# Fitting a two-helix minibinder to a Bacillaceae cytosolic protein

How can one small protein cover both an oily helix and a surface studded with charges? This site, on a cytosolic protein from Bacillaceae, posed that problem: a helix rich in phenylalanine lay beside strands and loops that mixed isoleucines with acidic and basic side chains. All structures and binding effects described here were computed rather than measured.

Target sequence: MGLFQKAQNFFSAHAETNDNHHDEQLKSRYYKTNTKNALKVVQEILTGLNGYKITSVSEERGEISVLVSSGKQALMIITVITIRPFETAVDFSVSTDTTMLPTDFGFSKRVILDMYERLDKQLIFIGTSLSEKM

Starting 85-residue binder: QNKLRIIARFASRLRNLFRQLERFEEFIKEMANEEDEKDIEKVIEMGDNYVKNRMKEIEEEAEEEEEEEEEEEEEEEEEEEEENQ

The binder's first helix ran across the target's strands to its helix, and the second touched that helix and nearby loops. Each variant was made from the best design so far, the template, and compared with it. Substitutions were kept only where stated. Below, target residues are labelled as such, and all others belong to the binder.

1. For p.Arg15Lys + p.Met31Lys + p.Glu35Asp, predicted binding was far lower. Arg15 had formed a salt bridge with target Glu63, while Met31 and Glu35 rested against target Leu3. The variant could not be placed reliably. Adding a charge and shortening a side chain beside that leucine may have spoiled its cover, though the three effects were inseparable.

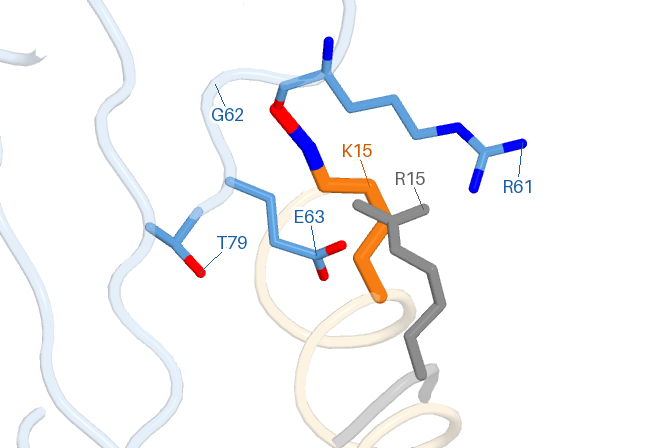
The p.Arg15Lys site with target Arg61, Glu63 and Thr79, showing the old side chain in gray, the new one in orange and target residues in blue. The close-ups each come from a single predicted structure, whose polar contacts are dashed; the text goes by what most predictions agree on, which may be fewer bonds.

2. Set against the template, p.Arg5Lys + p.Gln20Ile + p.Arg23Lys was predicted to bind about equally. Each replacement kept its partner: Lys5 met target Ile83, Ile20 target His14, and Lys23 target Phe10. Lysine retains arginine's charge and long hydrocarbon stem, which may explain the tolerance. Added contacts, including Lys23 with target Ser95, brought no clear gain.

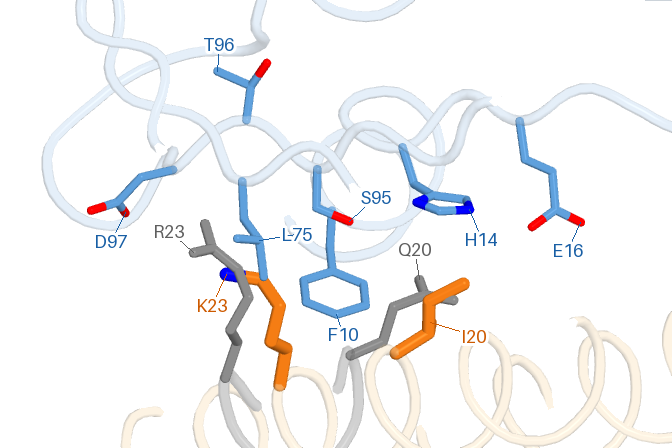
p.Arg23Lys and p.Gln20Ile near target Phe10, His14 and Ser95.

3. Once p.Arg5Tyr + p.Phe24Tyr was made, the modelled interaction was greatly weakened. Arg5 had leaned on target Ile83, and Phe24 on target Phe10 and Phe11. No dependable bound structure emerged. A hydroxyl among those rings could be costly to bury, but the change at position 5 might equally have been responsible.

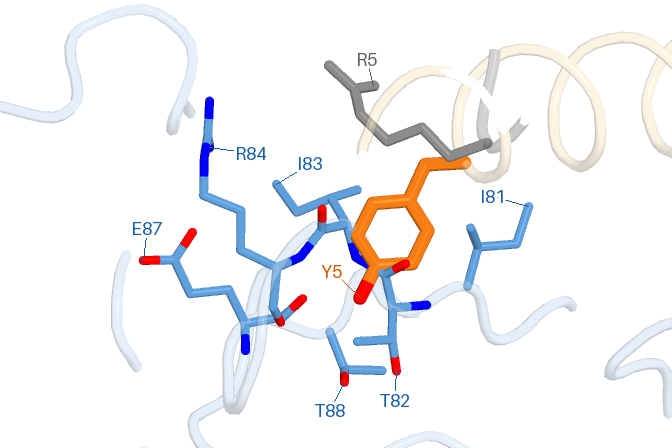
p.Arg5Tyr laid onto the template's pose, near target Ile81, Ile83 and Arg84.

4. The mutant p.Arg5Gln had diminished predicted binding. The contact with target Ile83 could not be confirmed, because the whole pose became uncertain. Since the earlier lysine variant had held up, this position seemed to prefer a long, flexible, positive side chain.

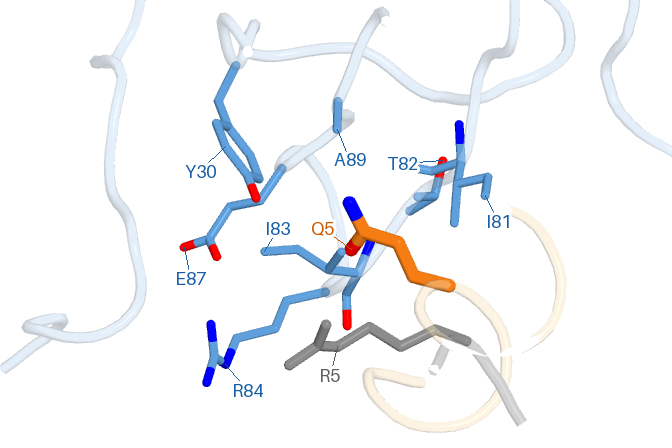
p.Arg5Gln superimposed on the template's pose, beside target Ile81, Ile83 and Arg84.

5. For p.Phe27Leu + p.Asp39Leu, expected binding fell steeply. Phe27 had spanned Lys6, Ala7 and Phe10 on the target helix, and Asp39 had touched target Phe4. The variant had no trustworthy placement. Losing a broad ring, or a polar group near the start of the target helix, could have been the cause.

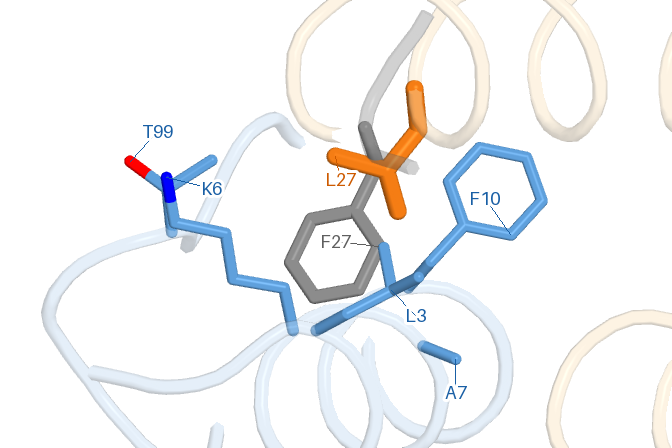
p.Phe27Leu with target Leu3, Lys6, Ala7 and Phe10.

6. Compared with the template, p.Gln20Leu + p.Glu68Ile was predicted to bind better, and it became the new template. Gln20 had touched only target His14, whereas Leu20 also reached target Phe10 and Phe11. Ile68 settled against target Leu130, where the glutamate had made no lasting contact. Both plausibly buried more nonpolar surface, though neither was tested alone.

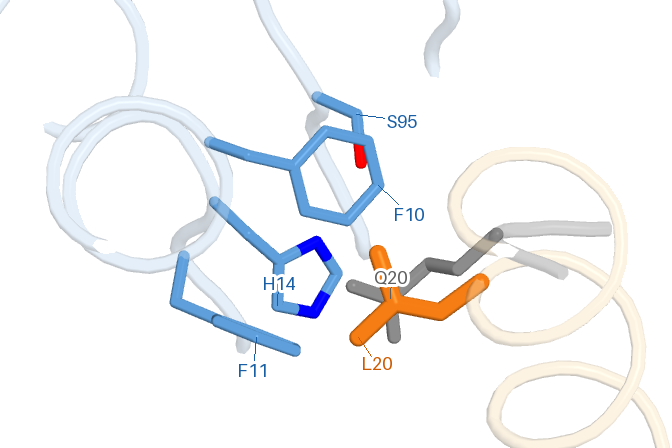
p.Gln20Leu among target Phe10, Phe11 and His14.

7. With p.Phe27Val + p.Tyr50Pro in place, the computed interaction was severely undermined. Phe27 had covered target Leu3, Lys6 and Ala7, and Tyr50 had met target Phe11. The binder's position became unclear. Two rings were gone, and proline, which cannot donate a backbone hydrogen bond, may also have bent the second helix.

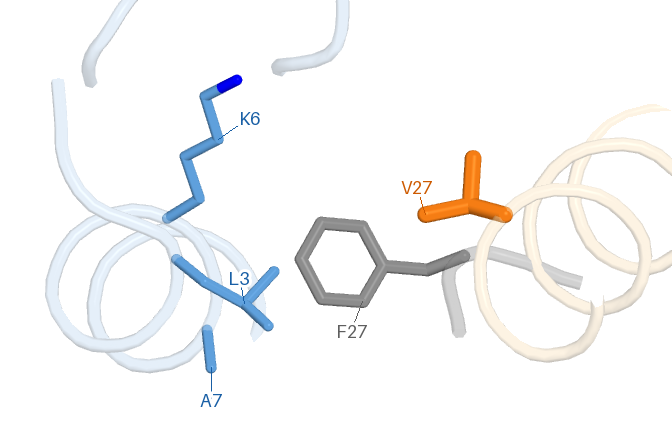
p.Phe27Val laid onto the template's pose, facing target Leu3, Lys6 and Ala7.

8. The mutant p.Arg19Asn showed reduced binding in the prediction. Arg19 had paired with target Glu63 and lain along target Ile77, whereas the short, neutral asparagine held on to nothing. Arg15 also lost its packing against target Arg61. Arginine's charge and reach apparently outweighed any repulsion from that nearby target arginine.

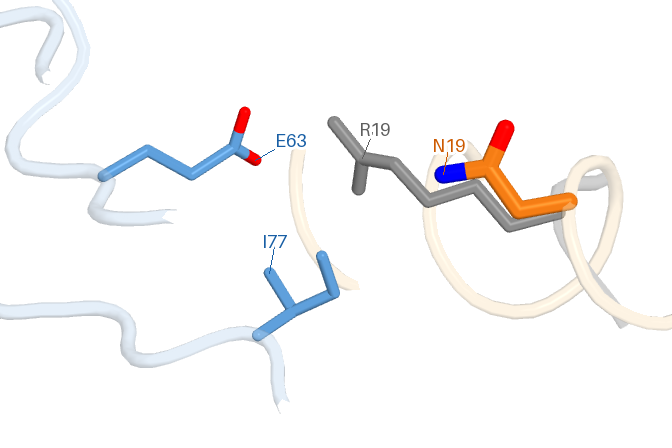
p.Arg19Asn opposite target Glu63 and Ile77.

9. For p.Phe24Ile + p.Phe27Asp + p.Met46Leu, modelled binding was much lower. The original residues had together enclosed the target helix, from its Leu3 to its Phe11. No reliable complex was obtained. Aspartate against such an oily face was a likely liability, although reshaping the other two side chains could also have hurt.

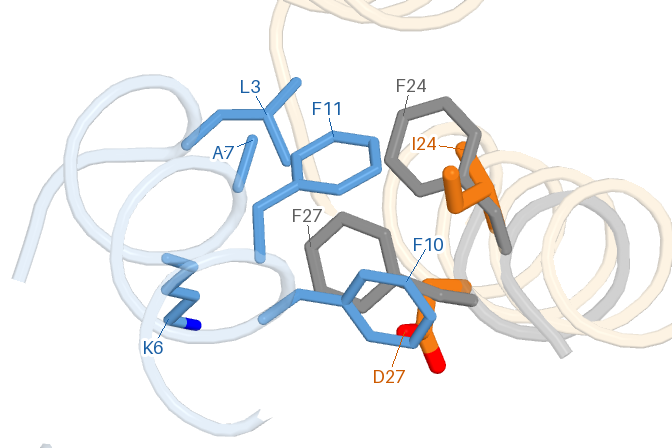
p.Phe27Asp and p.Phe24Ile superimposed on the template's pose, along target Leu3, Ala7, Phe10 and Phe11.

10. Relative to the template, p.Asn2Ile improved predicted binding and was carried forward. Asn2 had lacked a steady partner, while Ile2 lay against target Arg84, whose stem offers nonpolar surface. Elsewhere, Ile28 gained target Leu3 and Ala7, and Ser12 lost its hydrogen bond to target Thr79. The benefit may therefore have come partly from a wider readjustment.

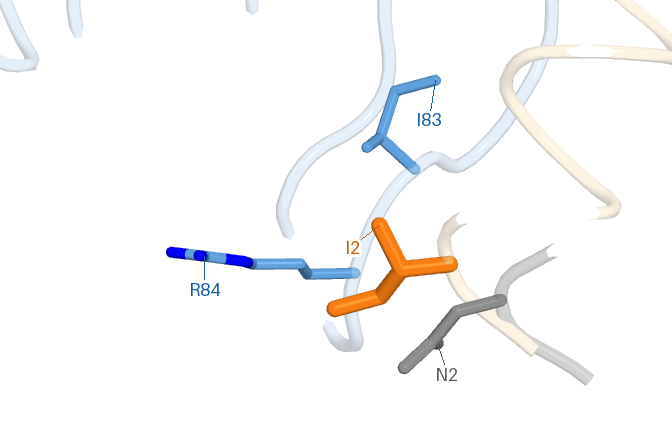
p.Asn2Ile beside target Ile83 and Arg84.

11. Once p.Glu65Thr was made, the expected interaction weakened. Glu65 had sat near the like charge of target Asp19, and threonine only grazed that residue and target Leu130. Removing the repulsion was evidently not enough. Threonine's branched shape suits helices poorly, which may have mattered, but contacts were both gained and lost elsewhere and offered no clear explanation.

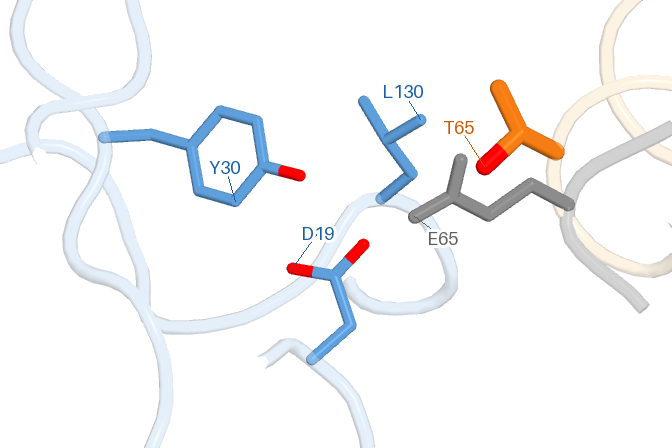
p.Glu65Thr near target Asp19, Tyr30 and Leu130.

12. The mutant p.Arg19Gly + p.Ala32Ile + p.Glu64Asp had sharply diminished predicted binding, with no settled pose. Glycine removed the side chain that paired with target Glu63 and probably loosened the first helix. Isoleucine may have crowded the loop beside target Leu3, and aspartate may have been too short to keep Glu64's hydrogen bond to target Asn20.

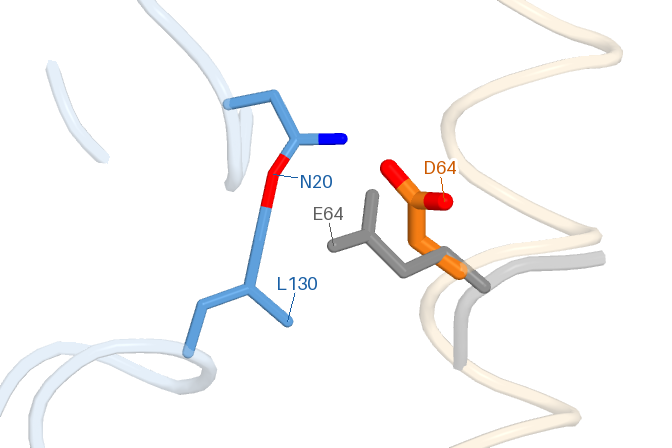
p.Glu64Asp laid onto the template's pose, near target Asn20 and Leu130.

13. For p.Ser12Ala + p.Arg15Glu + p.Glu72Leu, computed binding dropped heavily. Ser12 had only brushed the target, but Arg15 and Glu72 had formed salt bridges with target Glu63 and Arg84, respectively. The variant's placement was unresolved. Neither pairing remained chemically possible, and position 15 would now have presented one acid to another.

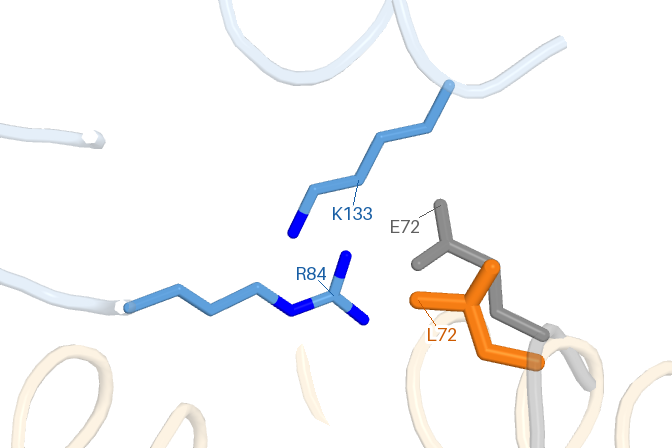
p.Glu72Leu superimposed on the template's pose, with target Arg84 and Lys133.

14. Against the template, p.Asn16Ser + p.Asp39Phe was predicted to be far worse. Asn16 had touched target Ile77, and Asp39 target Phe4, but no credible pose showed what replaced those contacts. As in variant 5, a hydrophobic residue at 39 accompanied a large loss, though again another substitution could have been to blame.

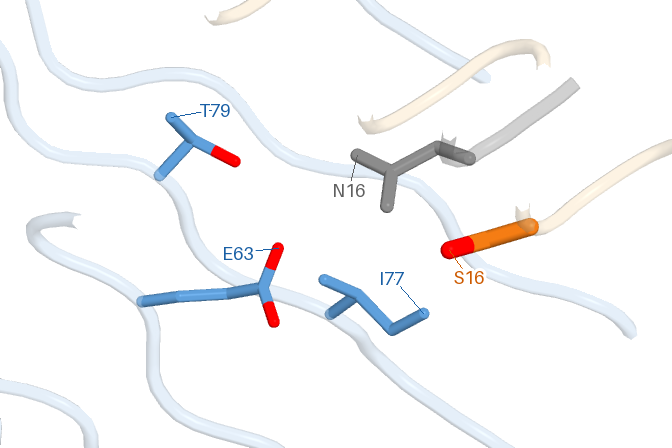
p.Asn16Ser laid onto the template's pose, near target Glu63, Ile77 and Thr79.

15. Once p.Asp39Glu + p.Met46Phe + p.Glu65Asn was made, the modelled interaction strengthened, and this variant became the template. Where Asp39 had simply touched target Phe4, the longer Glu39 hydrogen-bonded to the backbone of target Leu3 and Phe4. Acids suit the start of a helix, where backbone NH groups lack partners. Phe46 kept target Phe4 and traded target Ala7 for Gln8 and Phe11. Asn65 shed the charge near target Asp19 and, unlike threonine, packed properly against target Leu130. Any of the three could have contributed.

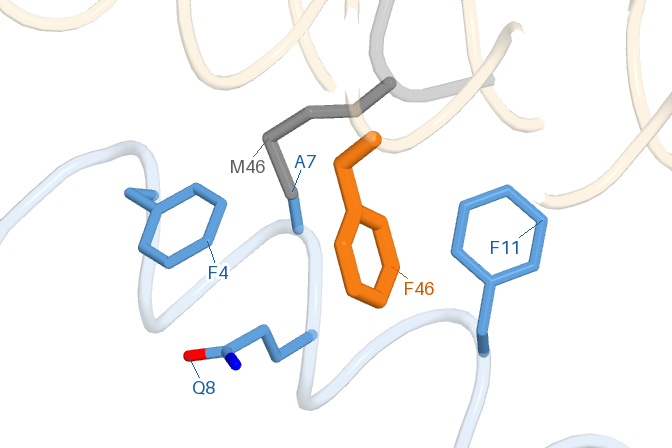
p.Met46Phe with target Phe4, Ala7, Gln8 and Phe11.

16. The mutant p.Val51Leu + p.Glu61Leu + p.Ala62His lowered predicted binding. Leu51 reached target Phe11, which valine had not, and position 62 still had no partner. Leu61 merely skimmed the loop where Glu61 had hydrogen-bonded to the backbone of target Asp19. Arg13's salt bridge to target Asp91 also disappeared. These polar losses may have outweighed the added packing.

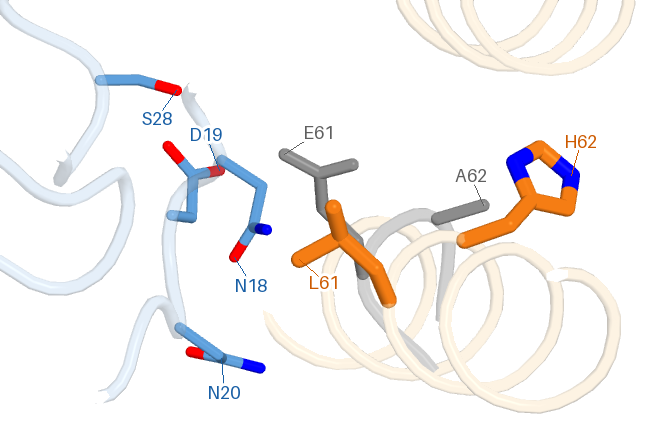
p.Glu61Leu and p.Ala62His by target Asn18, Asp19 and Asn20.

17. For p.Arg13Lys + p.Val51Leu, expected binding was far lower. Lys13 kept the salt bridge to target Asp91 and added a hydrogen bond to the backbone of target Thr17, while Leu51 again met target Phe11. As in variant 16, Phe24 lost target Ala7, and here Ile28 also lost target Leu3 and Ala7. Leu51 may have disturbed neighboring packing, but the contacts did not explain so large a drop.

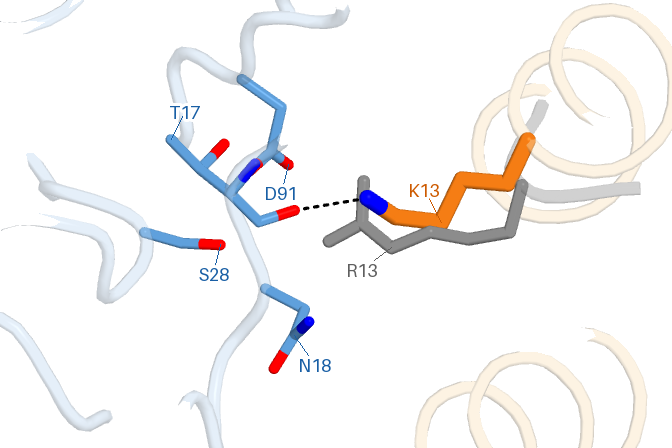
p.Arg13Lys near target Thr17, Asn18 and Asp91.

18. Next to the template, p.Ile6Val + p.Arg23Ala + p.Lys42Arg was predicted to bind much worse, and its pose was uncertain. Ile6 had no regular target partner, Arg23 had hydrogen-bonded to target Ser95, and Lys42 had rested on target Phe4. Alanine could not supply that hydrogen bond, making it a plausible but unproven cause.

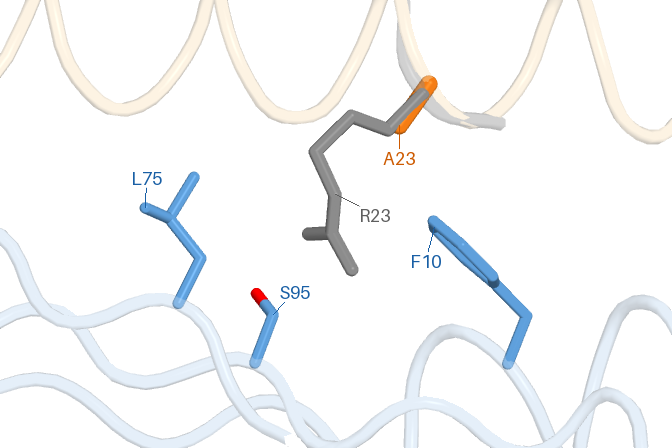
p.Arg23Ala superimposed on the template's pose, with target Phe10, Leu75 and Ser95.

## What this target wants

The best design was variant 15, carrying p.Asn2Ile + p.Gln20Leu + p.Asp39Glu + p.Met46Phe + p.Glu65Asn + p.Glu68Ile. It was predicted to bind far better than the starting design, with a confidently modelled interface.

Final binder sequence: QIKLRIIARFASRLRNLFRLLERFEEFIKEMANEEDEKEIEKVIEFGDNYVKNRMKEIEEEAEENEEIEEEEEEEEEEEEEEENQ

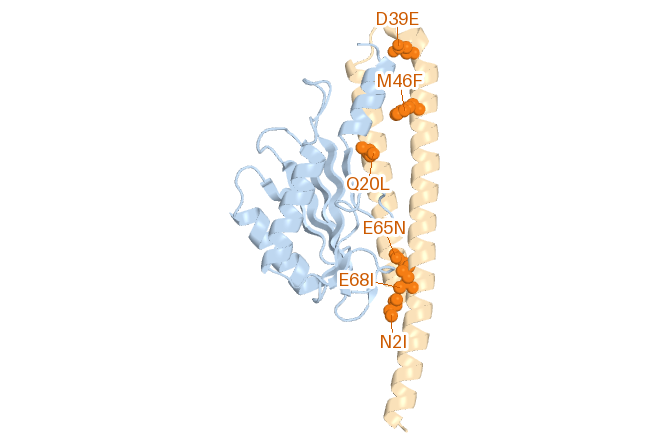
The final complex, with the target in pale blue, the binder in pale orange and side chains that differ from the start as orange spheres.

Around the target helix, the predictions favored a close-fitting hydrophobic cover. Leu20, Phe24, Phe27, Ile28, Val43, Phe46 and Tyr50 surrounded target Leu3, Phe4, Ala7, Phe10 and Phe11, while Glu39 capped the exposed target backbone.

Across the strands, they favored long, positive side chains. Arg9 paired with target Asp19 and Asp91, Arg13 with target Asp91, and Arg15 and Arg19 with target Glu63. Arg23 reached target Ser95. Single substitutions supported Arg19, Arg5 and Ile2 most directly, although the last two made no steady contact in the final model.

At the loops, they favored hydrogen-bonding residues at 61 and 64, facing target Asp19 and Asn20, with Asn65 and the nonpolar Ile68 against target Leu130.

The clearest things to avoid were short, neutral replacements for Arg5 and Arg19, and threonine at 65. Evidence from combined substitutions also argued, less firmly, against altering the rings at 24 and 27, placing a hydrophobic residue at 39, reversing the charge at 15 or enlarging Val51.